# Side-chain swaps in a minibinder for a Polynucleobacter N-6 DNA methylase

Our target is an N-6 DNA methylase from Polynucleobacter, possibly a single domain of it.

Target sequence: MLRNWDNDYVARENERIKKTGEIFTPTELVNQMLDNLESTNCSLFVDKEKTVIDPCCGNGQFLSEVLIRKLQNNISLEDALSTIYGIDIMLDNIDICRERLLCGQEQYRHIVERNIVCGDALTFNYDIWD

Starting minibinder: MTKEEVIERAKEVAGYDLVEEVLDFIEYGDRYYVFLKLKEIGKYTPFMLASVRKSDGEISKTYLFVTN

This is the structural model for those sequences.
């Protein structure tokens, strides 16, 4: 399962949080939020055209759970990655987020590099993704 | 802080005019969390998660945008 390949990642991020004071959202909380999104938009994780943008994505905790839900509903990895977008000002978070979402499928790296970007959410030109 | 006070703080931070619905209130650890649906902007619906520390009321927020 995608979560199981993340165990070492989660452990390292928890240790980093202790050292830097960053807040890391637990997986259970993320999934409650995604349940709430789904209750207001029942096709969100089923319709392969539905898009999610996280303008402060960090290392991809929200977006990885979005990806999991899309995959569980039989959206292909390529299509799921094509509709997931993230911005974060910290480049090391972006690097982690991209690798996390890529799932080792190097043929799709161009998608995560296009959609998961280092930048300032307040000044970012969202029109480049239209 | 009461649940109602936490939700009021979250709405204030989001902008009262922008809040369409309070979707959830979660108490976890040393924080409260309020999840809000905001008014649509173009083809997107914004959602906001407010995180309020129980001890001093410190508040942080994050957003998520979803196509309609």

The structures and binding effects are all computed, and only experiments could confirm them.

Trial 1. We begin with Val66Trp, on the binder's fourth strand, and it is computed to be unfavorable. Valine rests against target Leu44, while tryptophan also reaches the target's Leu37, Phe45, Val52 and Val66. However, binder Leu23 and Phe35 lose target Asn36, and binder Leu64 loses target Leu37, so the big ring may displace its neighbors. The starting design remains our parent sequence, the best so far and the one we edit next.

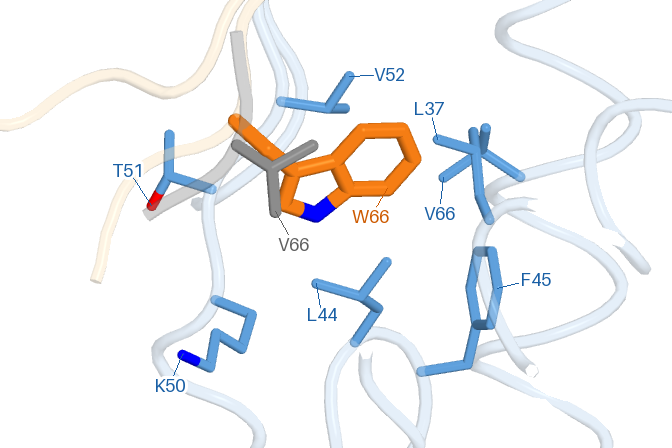
Val66Trp near target Leu37, Leu44, Phe45 and Val52, with the old side chain gray, the new one orange and target residues blue. In every panel, a dashed line is a polar contact in that particular model; the discussion ignores those that don't recur across predictions.

Trial 2. Leu49Gly, on the third strand, is predicted to be harmful. Leucine lies against Met33 on a target helix, whereas glycine makes no lasting contact. Removing the side chain probably uncovers a hydrophobic patch, and glycine may also loosen the strand. We keep leucine.

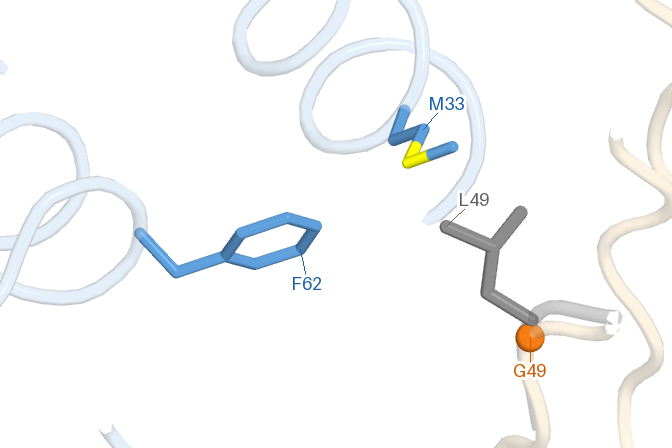
Leu49Gly beside target Met33 and Phe62.

Trial 3. On the second strand, Phe35Ala is computed to be unfavorable. The ring spans target Met33, Asn36 and Leu37, but alanine only grazes Asn36. Binder Thr62 picks up a contact with target Phe62, apparently too little to replace that broad coverage of the helix. Phenylalanine stays.

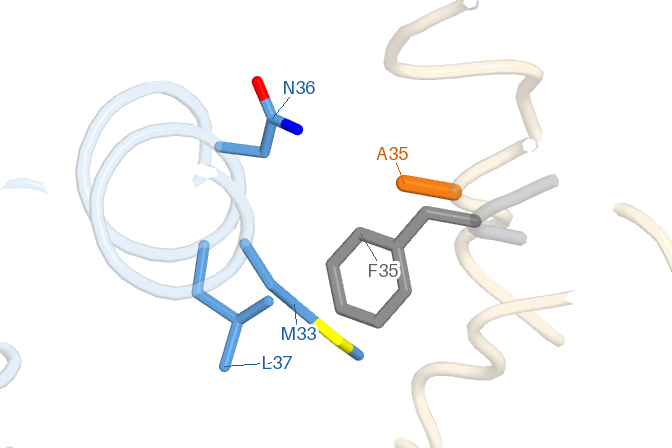
Phe35Ala with target Met33, Asn36 and Leu37.

Trial 4. Next is Leu23Pro, on the first strand, and it is predicted to be very harmful. Leucine sits against target Asn36 and Thr40, and proline holds on to neither. Proline also lacks a backbone NH and fits poorly in most strands, so the fold itself may suffer. We discard the swap.

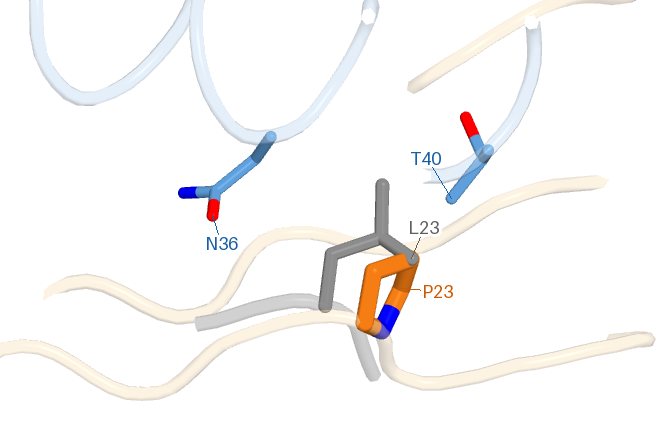
Leu23Pro beside target Asn36 and Thr40.

Trial 5. Phe65Asn, on the fourth strand, is computed to be unfavorable. The backbone hydrogen bond to target Ile53 survives, but the side chain no longer covers target Pro55. Binder Tyr63 now touches that proline, while binder Leu64 loses target Leu37. Aromatic rings stack well on proline, which may be why phenylalanine is the residue we keep.

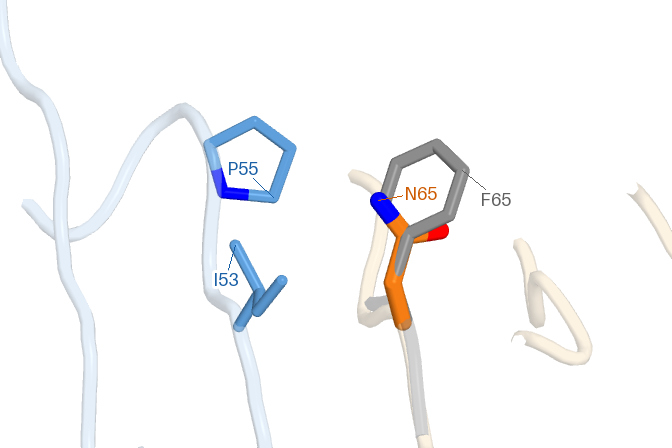
Phe65Asn with target Ile53 and Pro55.

Trial 6. Back on the second strand, Phe35Tyr is predicted to be strongly harmful. Tyrosine touches the same target Met33, Asn36 and Leu37, and binder Phe65 even gains packing on target Ile53. These contacts do not explain the drop, though burying a hydroxyl without a partner could be costly. The parent sequence stands.

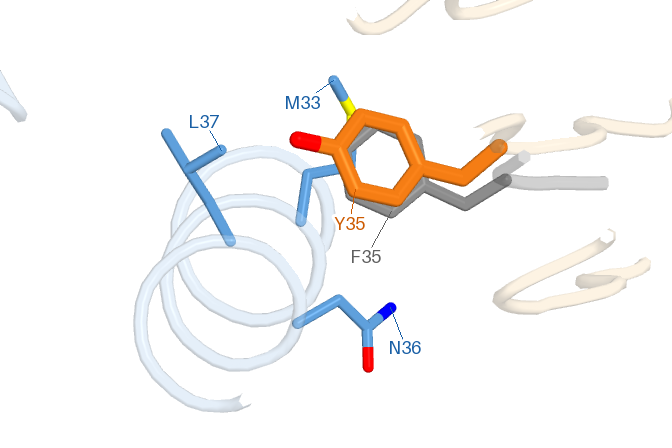
Phe35Tyr against target Met33, Asn36 and Leu37.

Trial 7. Tyr28Val, on the first strand, is predicted to be harmless, with no real gain either. Tyrosine touches target Pro26, and valine touches target Phe24 instead. Binder Ile26 also trades target Leu29 for Phe24, and binder Lys43 adds packing on target Asp130. The exchanges seem to balance, and we stay with tyrosine.

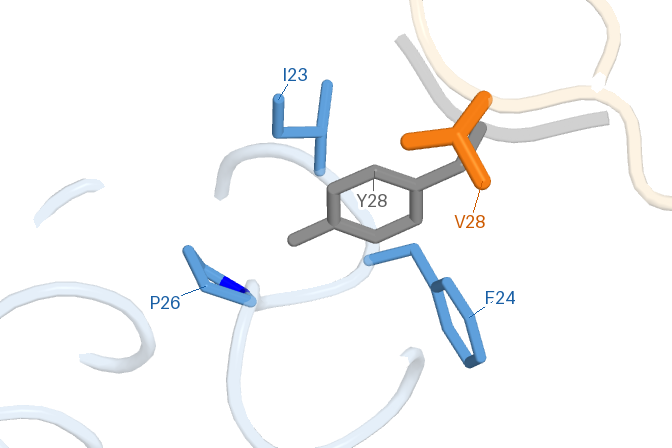
Tyr28Val near target Ile23, Phe24 and Pro26.

Trial 8. For Asp24Gln, also on the first strand, the computed effect is strongly unfavorable. Aspartate packs against target Asn36 and hydrogen bonds to it. Glutamine does both and adds a bond to target Gln32, so the contacts offer no explanation. Perhaps the negative charge or shorter reach matters, and we retain aspartate.

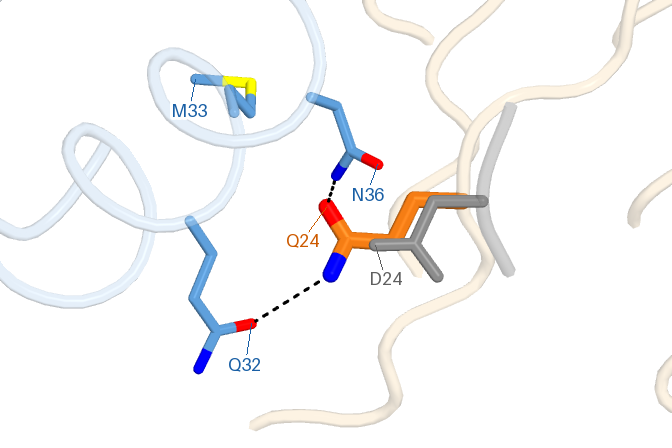
Asp24Gln beside target Gln32 and Asn36.

Trial 9. Val66Asn, on the fourth strand, is predicted to be harmful. Asparagine keeps the contact with target Leu44 and adds target Val52, which binder Leu64 loses. An amide is probably a poor match for these oily neighbors. Taken with the tryptophan result, this suggests a compact hydrophobic site, and valine stays.

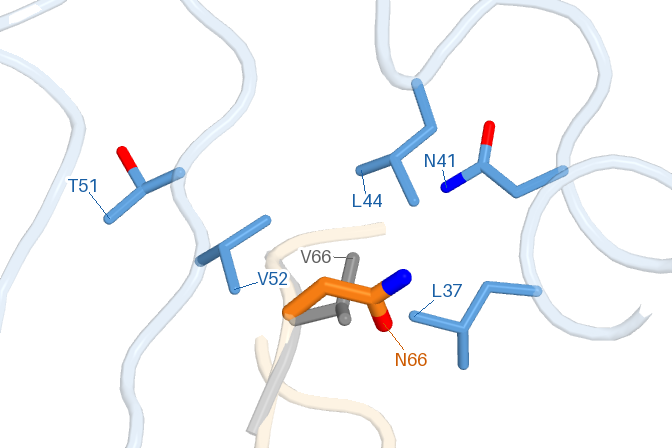
Val66Asn near target Leu44 and Val52.

Trial 10. We return to the first strand with Asp24Lys, which is computed to be very unfavorable. Lysine still touches target Asn36 but loses the hydrogen bond, and binder Leu64 leaves target Leu37. Glutamine kept that bond and also fared badly, so length or loss of negative charge is the likelier common cause. Aspartate remains.

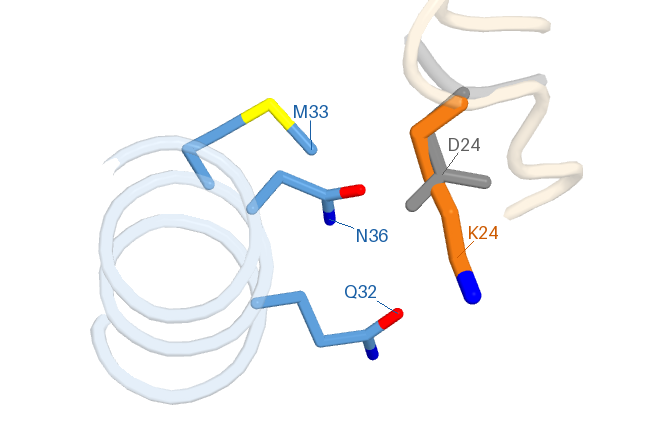
Asp24Lys beside target Gln32 and Asn36.

Trial 11. On the third strand, Phe47Leu is predicted to be harmful. Both side chains touch target Leu37, and binder Val66 gains target Val52. But binder Leu23 and Phe35 lose target Asn36, and binder Leu64 loses target Leu37. The branched side chain may seat the sheet less well on the helix, and we do not adopt it.

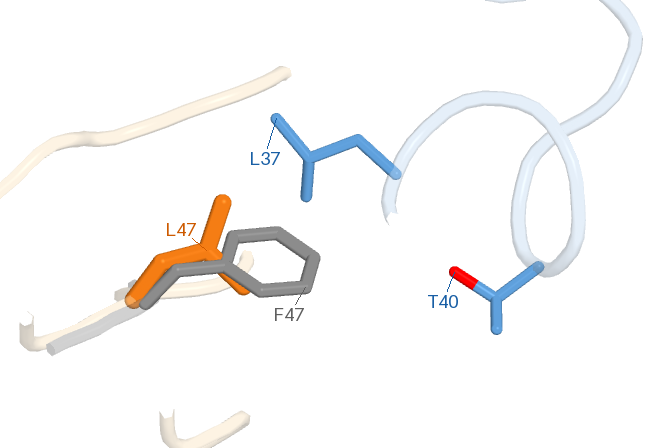
Phe47Leu with target Leu37 and Thr40.

Trial 12. Ile26Arg, on the first strand, is computed to be unfavorable. Isoleucine covers target Leu29 and Gln32. Arginine keeps Gln32 and hydrogen bonds to it but gives up Leu29, while binder Leu23 loses target Asn36. The polar bond seems a poor exchange for hydrophobic packing, so isoleucine stays.

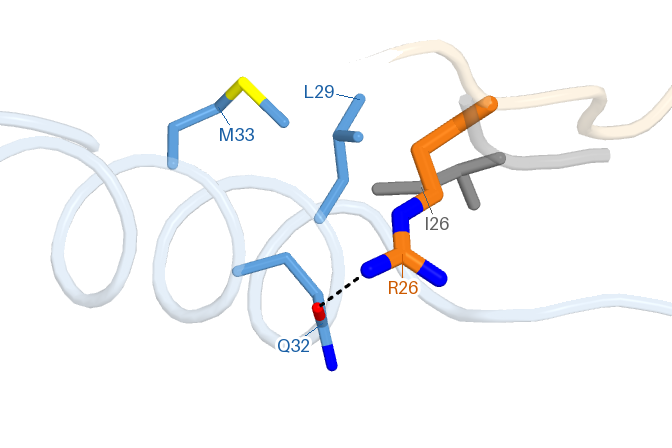
Ile26Arg near target Leu29 and Gln32.

Trial 13. Phe47Gln, on the third strand, is predicted to be helpful. Like phenylalanine, glutamine touches target Leu37, but it also packs on target Asn36 and hydrogen bonds to that residue's backbone and to target Thr40. Binder Tyr28, Phe35 and Leu49 gain target Leu29, Gln32 and Phe62, respectively, while binder Leu23 loses target Thr40 and binder Asp24 loses target Asn36. An amide may suit this partly polar stretch in a way leucine cannot. This becomes the parent sequence.

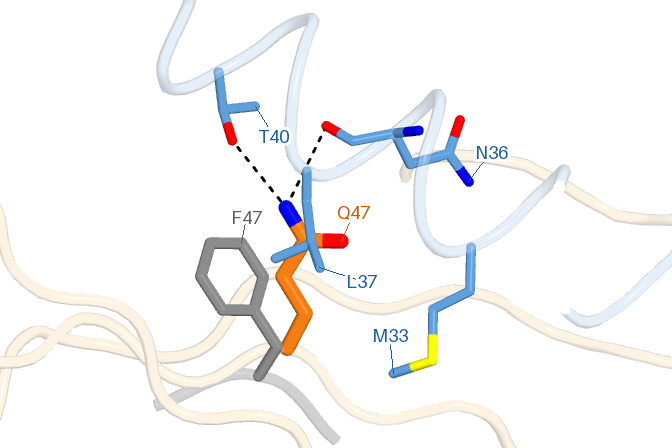
Phe47Gln with target Asn36, Leu37 and Thr40.

Trial 14. Thr62Tyr, on the fourth strand, is computed to be strongly unfavorable. In the new parent sequence, threonine touches target Phe62. Tyrosine keeps that contact, reaches target Met33 and hydrogen bonds to target Asp54. But the binder shifts: its Tyr28 moves from target Pro26 and Leu29 to Ile23 and Phe24, and its Ile26 loses Leu29 too. The ring may be too long for the site, and we reject it.

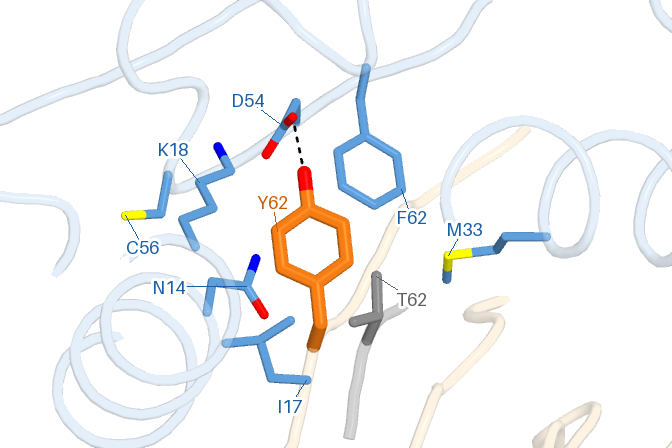
Thr62Tyr among target Met33, Asp54 and Phe62.

Trial 15. With Tyr44Ile, on the third strand, the predicted effect is very harmful. Tyrosine lies against Ile53 on the target's strand. With isoleucine, the binder cannot be placed with confidence, so we have no new contacts to read. The aromatic ring may support the interface or the binder's own fold, and we keep it.

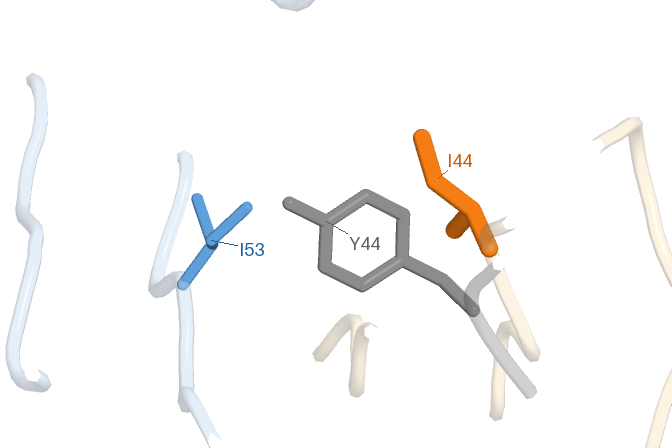
Tyr44Ile beside target Ile53.

Trial 16. Tyr63Phe, on the fourth strand, is computed to be very unfavorable. Either ring touches target Pro55. Elsewhere, binder Gln47 loses its packing and hydrogen bond with target Asn36, and binder Leu49 loses target Phe62, although binder Lys37 gains target Thr40. Why removing a hydroxyl does this is unclear from the contacts. Tyrosine stays.

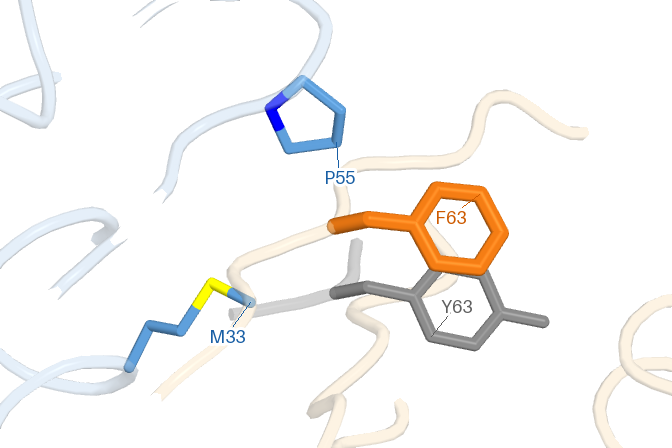
Tyr63Phe near target Met33 and Pro55.

Trial 17. We revisit Tyr28Val on the first strand, and it is now predicted to be strongly harmful. Tyrosine covers target Pro26 and Leu29, whereas valine meets target Glu22, Ile23 and Phe24, and binder Gly29 forms a backbone bond with that Glu22. Binder Ile26 loses target Leu29, and binder Gln47 loses target Asn36. The swap was neutral earlier, so tyrosine may matter more in the arrangement that comes with Gln47. We leave the parent sequence unchanged.

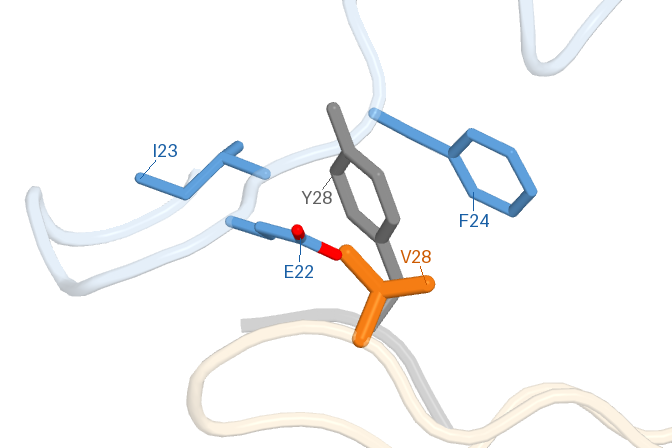
Tyr28Val near target Glu22, Ile23 and Phe24, with the old binder laid onto the new pose.

Trial 18. Thr62His, on the fourth strand, is computed to be favorable. Histidine keeps threonine's contact with target Phe62 and adds both packing and a hydrogen bond with target Asp54. Tyrosine also bonded to Asp54, so the difference is probably that the smaller ring does so without shifting the binder. We carry this swap forward.

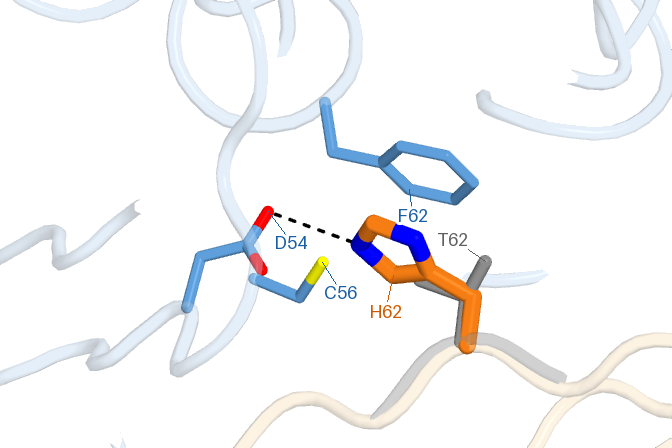
Thr62His with target Asp54, Cys56 and Phe62.

The best design overall combines Phe47Gln and Thr62His. It is predicted to be far better than the start, with a confidently modelled interface.

Final sequence: MTKEEVIERAKEVAGYDLVEEVLDFIEYGDRYYVFLKLKEIGKYTPQMLASVRKSDGEISKHYLFVTN

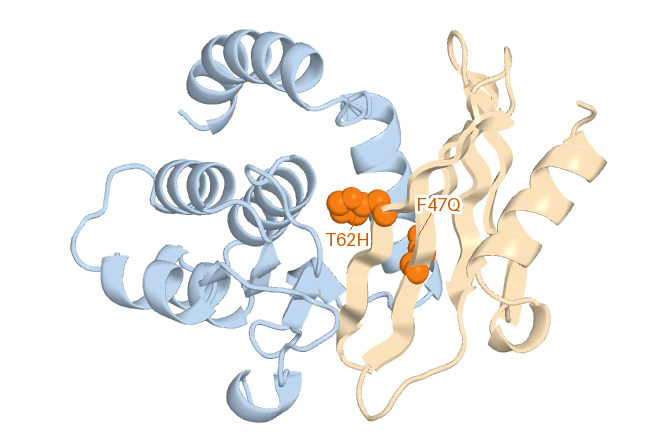
The final complex, with the target pale blue, the binder pale orange and the side chains changed by Phe47Gln and Thr62His as orange spheres.

So what does this target want? The predictions favor a sheet that pairs with its strand and covers the neighboring helix. Binder Phe65 and Thr67 make backbone bonds to target Ile53 and Thr51. Beside them, the preference is for aromatic rings at binder positions 44 and 65, tyrosine specifically at 63, and compact, hydrophobic valine at 66. Binder Leu64 and the salt bridge from binder Lys43 to target Asp130 persist, though neither is tested.

Over the helix, the predictions favor hydrophobic Leu23, Ile26, Phe35 and Leu49 on the binder, with Tyr28 covering target Pro26 and Leu29. Polar side chains suit particular places: short, acidic Asp24, histidine at 62 facing target Asp54, and glutamine at 47. In the final model, Asp24 bonds to target Gln32 and Gln47 retains only its packing on target Leu37, so the exact hydrogen bonds along this helix are uncertain.

The predictions argue against proline at binder position 23, stripping the side chain at 35 or 49, a hydroxyl on the ring at 35, longer residues at 24, arginine at 26, asparagine at 65 or 66, and oversized rings at 62 or 66. They favor side chains that fit while preserving their neighbors' contacts over those that simply touch more of the target.